# Reading a Nanobody Interface on a Plant B3 Domain

## The starting design and how it sits

The target is the TF-B3 domain-containing protein from Corchorus olitorius, or one domain of it. B3 domains are best known as DNA-binding modules of plant transcription factors.

Target sequence: MEFFKVVPDDRWPLRTDEMCFPPAVYSLVHGKVLQDVTMRDTIGCTWQVKLVDRPVDRKIVLGHGWPTFSAAHNFRALDYLVFHLVNNSTFQVSVFCECGLEVVDFTLRSCERCH

The binder is a nanobody, a single antibody domain that grips mainly through three loops, CDR1, CDR2 and CDR3.

Starting binder sequence: QVQLVESGGGLVQAGDSLRLSCAASGRSANLVYVAWFRQAPGKEREFVAAILRLNGRTYYADSVRGRFTISKDNAKNTVNLRMNSLKSEDTAIYYCAAGSGVLIEGIGSEDNIDYWGQGTQVTVSS

Here is the predicted structure of the unmutated complex.
């Protein structure tokens, strides 16, 4: 299972406390993925995040631990996040700039790579 | 926030070609996914084609594969649907649709859609 999400341009970083999955993902995750999930970045580092299932409004949300993951990767408005569900508890995450180039060094995001 | 406007619909003969365009305005930079859906009289709306912004990859419903081509014009910020070898079964209202997130395994699901256009009529006569 693979899905794409764009980081919104109007509330970043004020909306770093959680991340909502696209609505289409709900039925594939609901009851099938553990609440304690691992985010794995492209350099192999892992981060613990809570997955919150909200059946009332049919949302899947990454809550506790997401702000730490987000801050460590310096997500910017209009970044493309690519999530690949590897198993019932692990997401592989890739990050692309707005221009389409993959971010491979998360400590150097002050660069002009995506002019 | 995002507005989608279709154009290019009309009445054509079976076997003809037609080109639809979808223009996006507003916060269209947030879009990762643009698609065409269609609704024939008395039927449910169905997926036709989609294109991803990030990698340009395209997807088609089986009923149109090989006849229809979705493409983007980066200079005009438009997404086009070229429809060749049209059949009477292609008669429908065609909707441009877009989203800021997309599930690949469910590419044809309306659950991927955040914004809908108004629709443009395509009528194919024999």
């Amino acid at each position: 299972m693979e899905f794409f999400k764009v980081v919104p341009d109007d509330r970043w970083p004020l909306r770093t406390d959680e991340m909502c999955f696209p609505p289409a993902v709900y039925s594939l995750v609901h009851g099938k993925v553990l609440q304690d999930v691992t985010m794995r970045d492209t350099i192999g580092c892992t981060w613990q995040v809570k997955l919150v299932d909200r059946p009332v409004d049919r949302k899947i949300v990454l809550g506790h631990g997401w702000p730490t993951f987000s801050a460590a990767h310096n997500f910017r408005a209009l970044d493309y996040l690519v999530f690949h569900l590897v198993n019932n508890s692990t997401f592989q995450v890739s990050v692309f700039c707005e221009c389409g180039l993959e971010v491979v060094d998360f400590t150097l995001r002050s660069c002009e790579r995506c002019h | 926030q995002v507005q989608l406007v279709e154009s290019g619909g009309g009445l054509v003969q079976a076997g003809d070609s037609l080109r639809l365009s979808c223009a996006a305005s507003g916060r269209s930079a947030n879009l990762v996914y643009v698609a065409w859906f269609r609704q024939a009289p008395g039927k449910e709306r169905e997926f036709v084609a989609a294109i991803l912004r990030l990698n340009g990859r395209t997807y088609y419903a089986d009923s149109v594969r090989g006849r229809f081509t979705i493409s983007k014009d980066n200079a005009k910020n438009t997404v086009n649907l070229r429809m060749n070898s049209l059949k009477s079964e292609d008669t429908a209202i065609y909707y441009c649709a877009a989203g800021s997130g997309v599930l690949i395994e469910g590419i044809g699901s309306e659950d991927n859609i955040d914004y809908w256009g108004q629709g443009t009529q395509v009528t194919v006569s024999s």

Residues are counted straight along each chain, not by an antibody numbering scheme. Every structure and every effect on binding described here is computed; none has been measured at the bench.

In the starting model, CDR3 lies along the target's first strand. Binder Ser100, Val102 and Ile104 form backbone-to-backbone hydrogen bonds with target Val6, Phe4 and Glu2. Nearby, binder Leu103 reaches target Met1 and the helix residues Ala24, Val25 and Leu28. CDR2 offers Leu52 and Leu54 to a greasy patch that includes target Phe4, Tyr80 and Phe96. CDR1 adds Arg27, which pairs with the acidic target residues Asp9 and Asp10, plus Ala29 and Val32. This design is the first baseline.

## CDR1 and CDR3, side by side

Start with p.Leu31Ile/p.Glu105Tyr. Binder Leu31 only grazes target Tyr80. Binder Glu105 does more: its side chain hydrogen-bonds to the backbone of target Met1 and Glu2, and it also rests against Met1. Does this mutant bind the target more tightly or more loosely than the baseline?

More loosely, the model predicts, so the baseline stays. The mutant has no reliable modelled pose, so its new contacts can't be read. A likely factor is that tyrosine lacks glutamate's negative charge, though the two edits are not separated here.

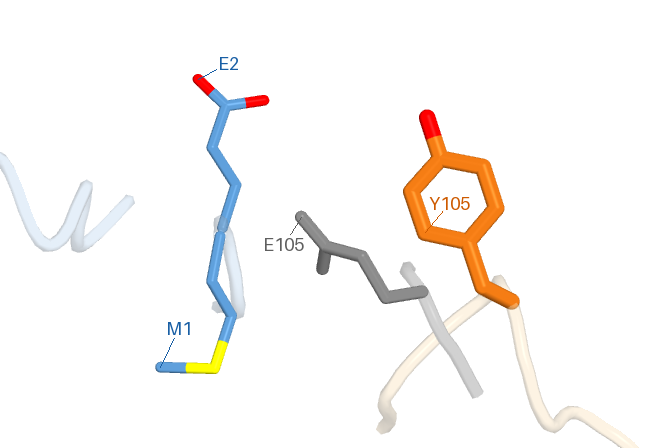
Close-up of p.Glu105Tyr near target Met1 and Glu2, with the old side chain in gray, the new one in orange and the target's residues in blue. Each close-up shows one of several predicted models, with close polar atoms joined by dashes; the text counts only contacts that most of the models share.

Next comes p.Ala29Asp/p.Val32Leu/p.Val102Ala/p.Asn112Ser. Binder Ala29 sits on target Leu78, and Val32 on Val6 and Tyr80. Val102 covers Phe4 while its backbone bonds to the same residue, and Asn112 lightly brushes Ala24. What is the effect on binding?

Negative, by prediction, and the baseline is unchanged. The model can't place this mutant with confidence either. One plausible cause is the charged aspartate arriving beside greasy Leu78, but any of the four edits could be to blame.

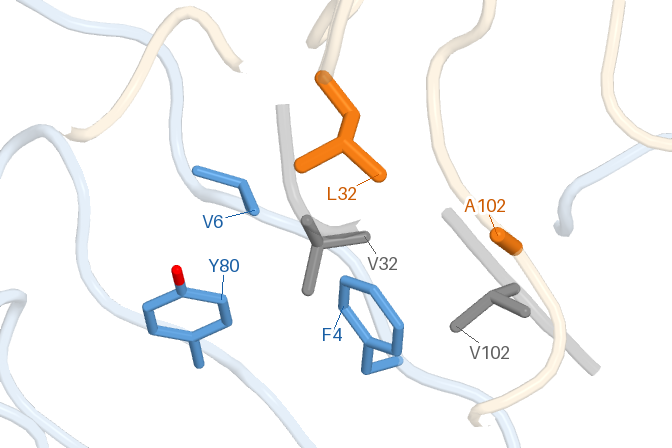
Close-up of p.Val102Ala and p.Val32Leu, with target Phe4, Val6 and Tyr80 drawn.

Now consider p.Ala29Leu/p.Asn30Tyr/p.Arg53Ser/p.Ser100Asp. Binder Ala29 covers target Leu78; Asn30 skims Val6, Asp9 and Leu78; Arg53 skims Tyr80; and Ser100 holds Val6 backbone to backbone. Does the binder become less sticky toward the target?

No, it is predicted to be about equally sticky, and the baseline stays. Here the new contacts are visible. Leu29 has no steady partner, Tyr30 gains a hydrogen bond from its backbone to Tyr80, Ser53 still only skims Tyr80, and Asp100 keeps the backbone bond to Val6. Small gains and losses may cancel out.

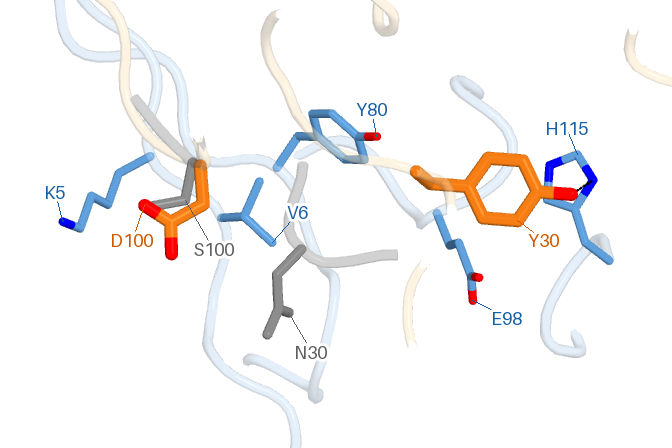
Close-up of p.Asn30Tyr and p.Ser100Asp, the old binder laid onto the new pose, with target Lys5, Val6, Tyr80, Glu98 and His115 drawn.

## The middle and far end of CDR3

Take a single edit, p.Asp111Pro. Binder Asp111 lies against target Ala24, at the start of the helix. Is the mutant a tighter or a looser binder than the baseline?

Looser, according to the prediction; the baseline holds. No trustworthy pose emerges to show what Pro111 touches. Proline is rigid and has no polar group in its side chain, and either difference could matter.

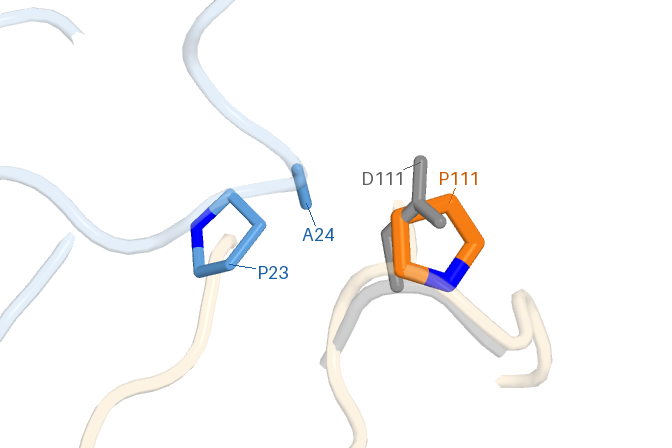
Close-up of p.Asp111Pro, with target Pro23 and Ala24 drawn.

Return to binder Glu105, with its side-chain hydrogen bonds to the backbone of target Met1 and Glu2. This time the edit is p.Glu105Asn, alone. Asparagine is still polar, but it is shorter and uncharged. What happens to binding?

The expected effect is negative, and the baseline is kept. The new side chain's contacts remain unclear, for want of a dependable pose. Since this edit stands alone, the loss belongs to position 105, and it suggests that polarity without the charge and length is not enough.

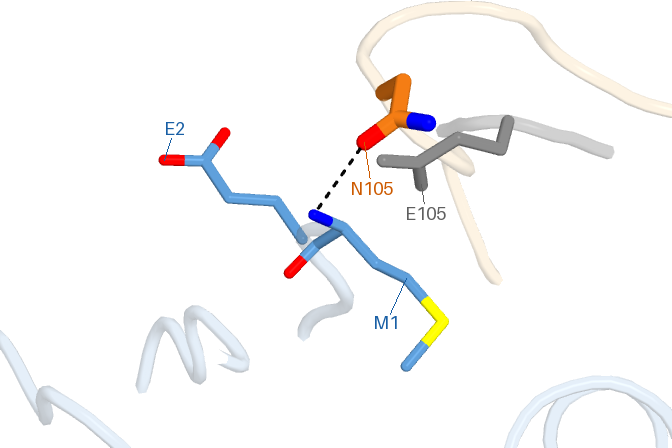
Close-up of p.Glu105Asn, with target Met1 and Glu2 drawn.

The next mutant carries p.Asn112His. Binder Asn112 has only a light touch on target Ala24. Does swapping it make the binder less sticky?

Yes, less sticky by prediction, so the baseline carries on. The modelled position of the mutant is too uncertain to interpret, and the faint starting contact does not explain the loss.

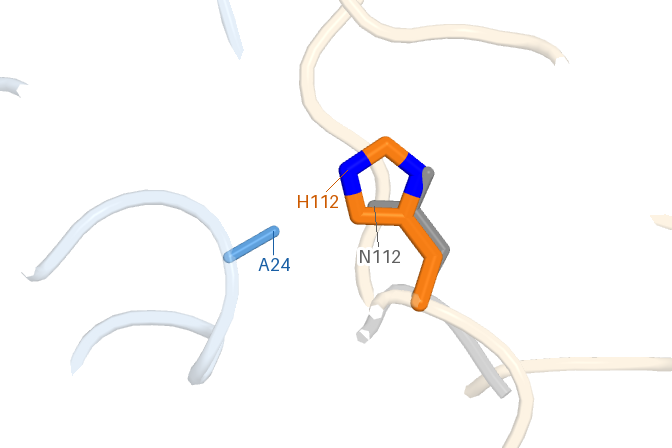
Close-up of p.Asn112His, with target Ala24 drawn.

## CDR2's arginine and the CDR3 tip

Four edits come together in p.Asn30Tyr/p.Arg53Met/p.Ile104Arg/p.Glu105Leu. Binder Asn30 and Arg53 make only glancing contacts, the first with target Val6, Asp9 and Leu78, the second with Tyr80. Ile104 covers Phe4 and bonds backbone to backbone with Glu2, while Glu105 holds the backbone of Met1 and Glu2. Tighter or looser than the baseline?

Looser, the computation suggests, and the baseline remains. There is no settled pose to inspect. Placing a charged arginine where a greasy isoleucine met Phe4 is a reasonable suspect, but the edits can't be told apart.

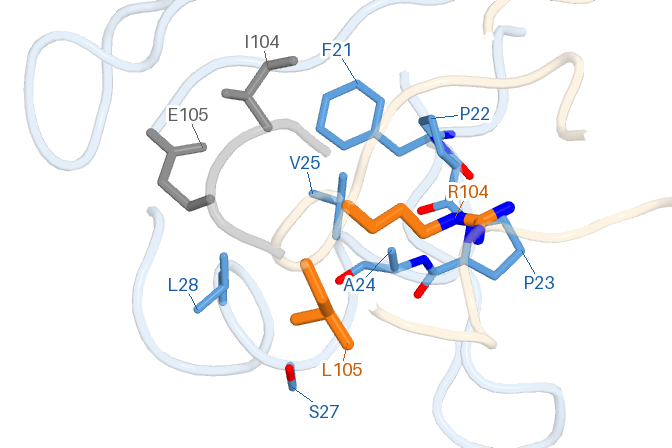
Close-up of p.Ile104Arg and p.Glu105Leu, laid onto the earlier design's pose, with target Phe21, Pro22, Pro23, Ala24, Val25, Ser27 and Leu28 drawn.

What about p.Arg53Asn on its own? Binder Arg53, in CDR2, just skims target Tyr80. What is the effect on binding?

Neutral, by prediction; the baseline does not change. The mutant's own pose is uncertain, but the result fits a starting side chain that does little at the interface.

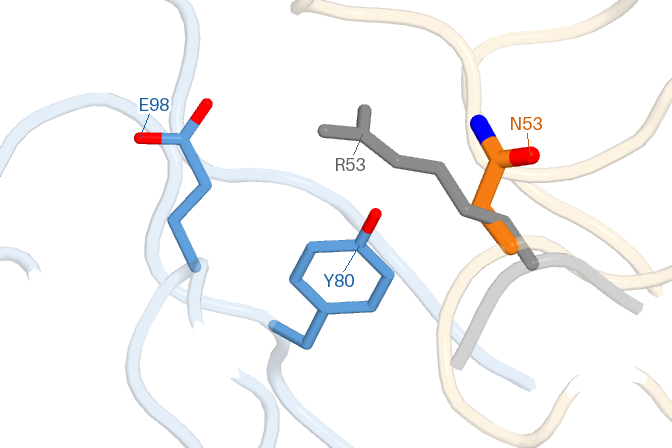
Close-up of p.Arg53Asn, with target Tyr80 and Glu98 drawn.

Then p.Leu103Pro. Binder Leu103 is a busy residue, in contact with target Met1, Ala24, Val25 and Leu28. With proline there, is the binder less sticky?

Yes, it is predicted to be less sticky, and the baseline stays put. The model offers no firm view of Pro103. Proline is also nonpolar, but it is smaller and stiffer than leucine, so it probably fills this greasy site less well.

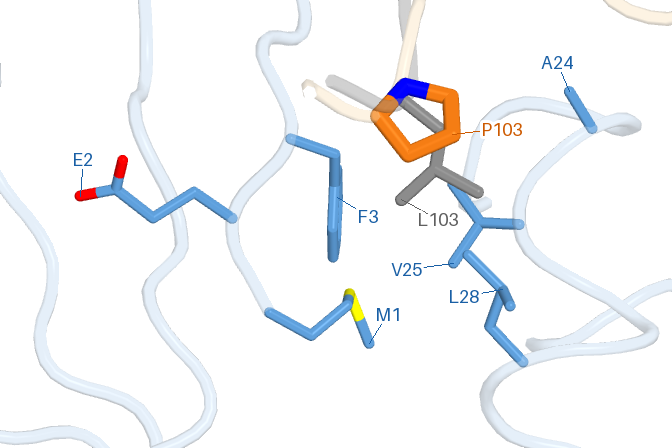
Close-up of p.Leu103Pro, with target Met1, Glu2, Phe3, Ala24, Val25 and Leu28 drawn.

## CDR2 with both halves of CDR3

Consider p.Arg53Gln/p.Asp111Arg. Binder Arg53 skims target Tyr80, and Asp111 lies against Ala24. Does this mutant hold the target more tightly or more loosely?

More loosely, in the model's estimate, leaving the baseline in place. Neither new side chain can be located with confidence. The second edit turns a negative charge into a positive one, which may be the costly part, though the pair is not separated.

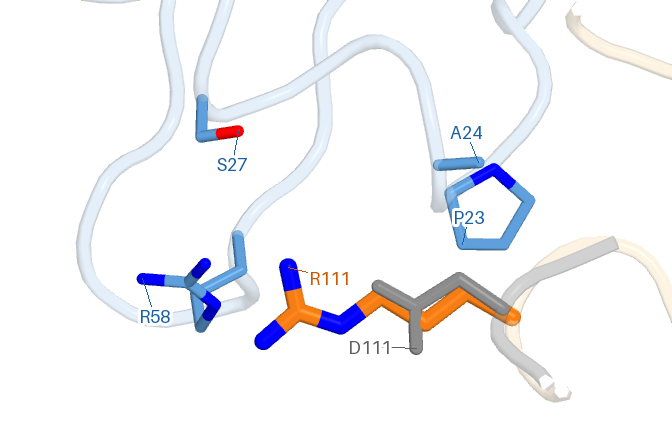
Close-up of p.Asp111Arg, with target Pro23, Ala24, Ser27 and Arg58 drawn.

Glu105 comes up again, now as p.Glu105Thr. The binder's glutamate side chain still bonds to the backbone of target Met1 and Glu2, and threonine is polar but short. The effect?

Negative, as modelled, with no change of baseline. Again there is no dependable pose. Like asparagine, threonine lacks both the charge and the reach of glutamate.

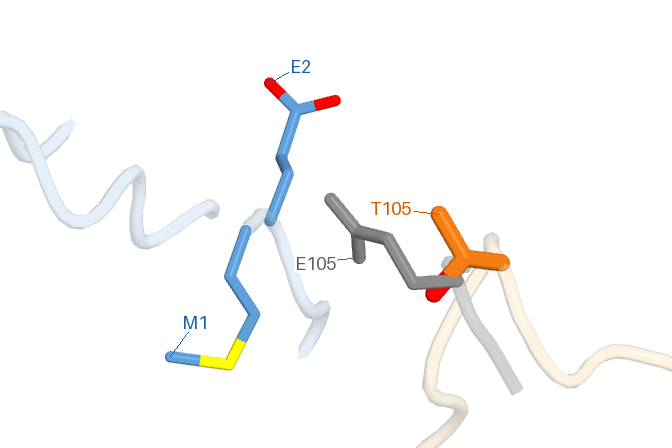
Close-up of p.Glu105Thr, with target Met1 and Glu2 drawn.

The next mutant is p.Ala29Leu/p.Leu52Met/p.Leu103Asp/p.Glu105Ile. In the baseline, binder Ala29 meets target Leu78, Leu52 meets Phe4, Leu103 meets Met1, Ala24, Val25 and Leu28, and Glu105 bonds to the backbone of Met1 and Glu2. Does the binder lose stickiness?

Yes, predicted binding is weaker, and the baseline survives. The pose can't be trusted in detail. A charged aspartate among Leu103's greasy neighbors is a likely problem, but not a proven one, because four edits moved together.

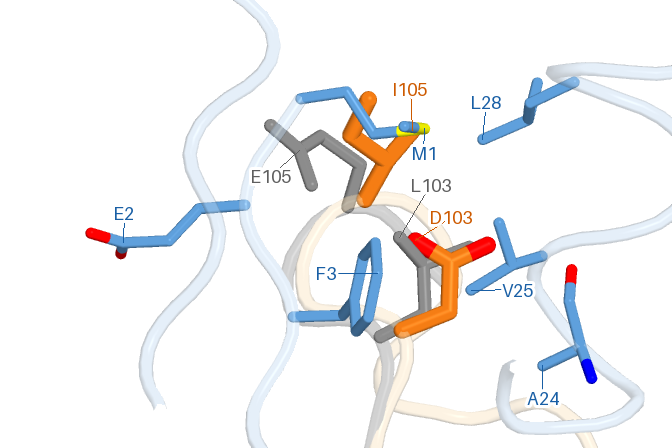
Close-up of p.Leu103Asp and p.Glu105Ile, laid onto the earlier design's pose, with target Met1, Glu2, Phe3, Ala24, Val25 and Leu28 drawn.

## CDR1 and CDR3 along the first strand

Here is p.Val32Ala, alone. Binder Val32 rests on target Val6 and Tyr80, and alanine is smaller. Would this mutant bind more tightly or more loosely than the baseline?

More tightly, by prediction, and p.Val32Ala becomes part of the new baseline. Curiously, Ala32 touches Val6 and Tyr80 only lightly, so the contacts don't account for the gain. Relief of crowding is one possibility.

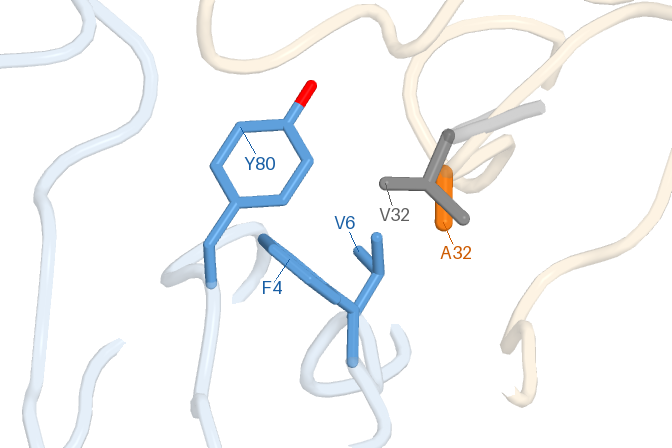
Close-up of p.Val32Ala, with target Phe4, Val6 and Tyr80 drawn.

On that baseline, try p.Gly99Ala/p.Ser100Asp/p.Gly106Arg/p.Ile113Leu. Binder Ser100 bonds backbone to backbone with target Val6; the other three have no steady target contact. What is the effect?

Positive, and by a large predicted margin. All four edits are carried forward. Asp100 keeps the backbone bond and adds a salt bridge to target Lys5, a natural match of opposite charges. Arg106 grazes Ala24 and Leu28, while Ala99 and Leu113 still touch nothing steadily. Elsewhere, unedited Arg53 now pairs with Glu98, Ala32 settles on Phe4, and Asn30 replaces Ala29 on Leu78, giving up a bond to the backbone of Asp9. The salt bridge is a likely contributor, but the edits are not isolated.

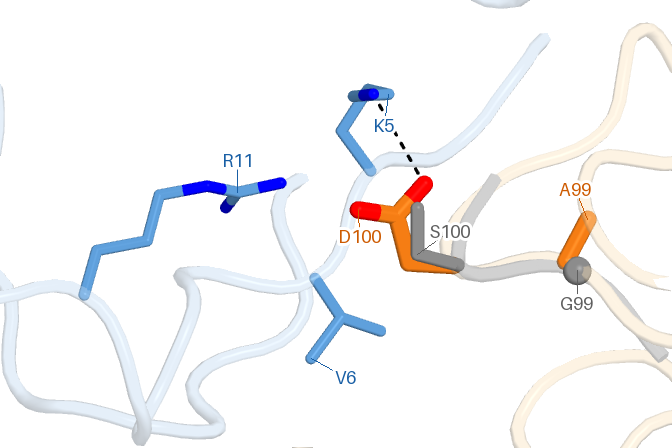
Close-up of p.Ser100Asp and p.Gly99Ala, with target Lys5, Val6 and Arg11 drawn.

Finally, p.Asn30Tyr/p.Ile104Met. Binder Asn30 now covers target Leu78; Ile104 rests on Glu2 and bonds to it backbone to backbone. Does the binder become less sticky?

No, it is predicted to become stickier, and both edits join the baseline. Met104 keeps the backbone bond and touches Phe4 as well as Glu2. Tyr30 has no steady contact, but binder Ser28 now covers Leu78 and Ala29 reaches Val6. Methionine's long, flexible, greasy side chain may suit Phe4, though its share of the gain is unknown.

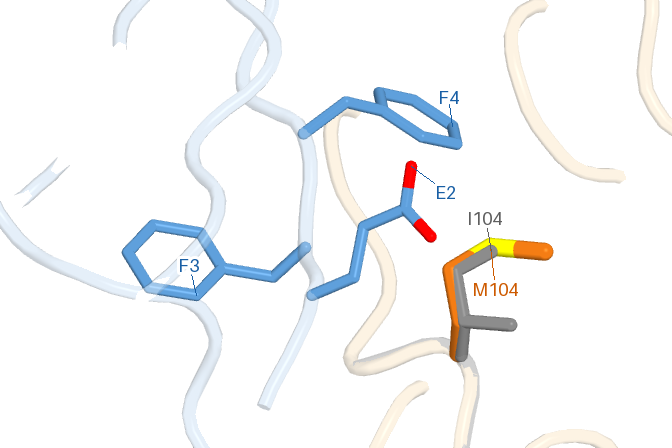
Close-up of p.Ile104Met, with target Glu2, Phe3 and Phe4 drawn.

This last mutant is the best design overall, predicted to bind far better than the starting one, with a confidently modelled interface.

Final binder sequence: QVQLVESGGGLVQAGDSLRLSCAASGRSAYLAYVAWFRQAPGKEREFVAAILRLNGRTYYADSVRGRFTISKDNAKNTVNLRMNSLKSEDTAIYYCAAADGVLMERIGSEDNLDYWGQGTQVTVSS

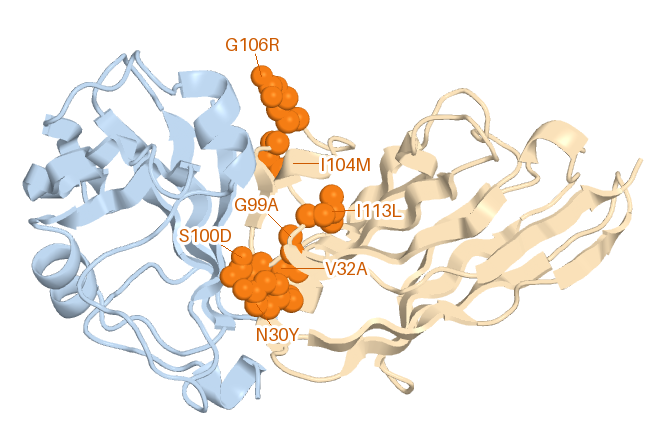
The whole final complex, with the target in pale blue, the binder in pale orange and the side chains that differ from the start as orange spheres.

## What this target wants from a binder

The predictions favor a CDR3 that runs along the target's first strand, with binder residues 100, 102 and 104 bonding backbone to backbone with Val6, Phe4 and Glu2.

Around that core, each position has its own taste. Position 103 favors a greasy leucine against Met1, Ala24 and Val25; proline alone is predicted to hurt, and aspartate appears in a weaker combination. Position 104 seems to suit a flexible, greasy side chain, with arginine a poor prospect, though neither was tried alone. Position 100 can offer a negative charge to Lys5, but aspartate there came with a neutral result in one combination and a large gain in another, so its surroundings matter.

Glutamate at 105 is the firmest lesson: all five replacements, two of them tested alone, are predicted to weaken binding. Aspartate at 111 also looks worth keeping. In the final model it bonds to Ser27 and touches Ala24, and proline alone is unfavorable. Asn112 is best left alone too, for reasons the contacts don't reveal.

In CDR1, small alanine at 32 is favored over valine. In CDR2, Leu52 and Leu54 supply greasy contact with Phe4, Tyr80 and Phe96, while position 53 tolerates at least asparagine. In general, avoid putting charge against the greasy patches, and avoid trading away the acidic side chains at 105 and 111.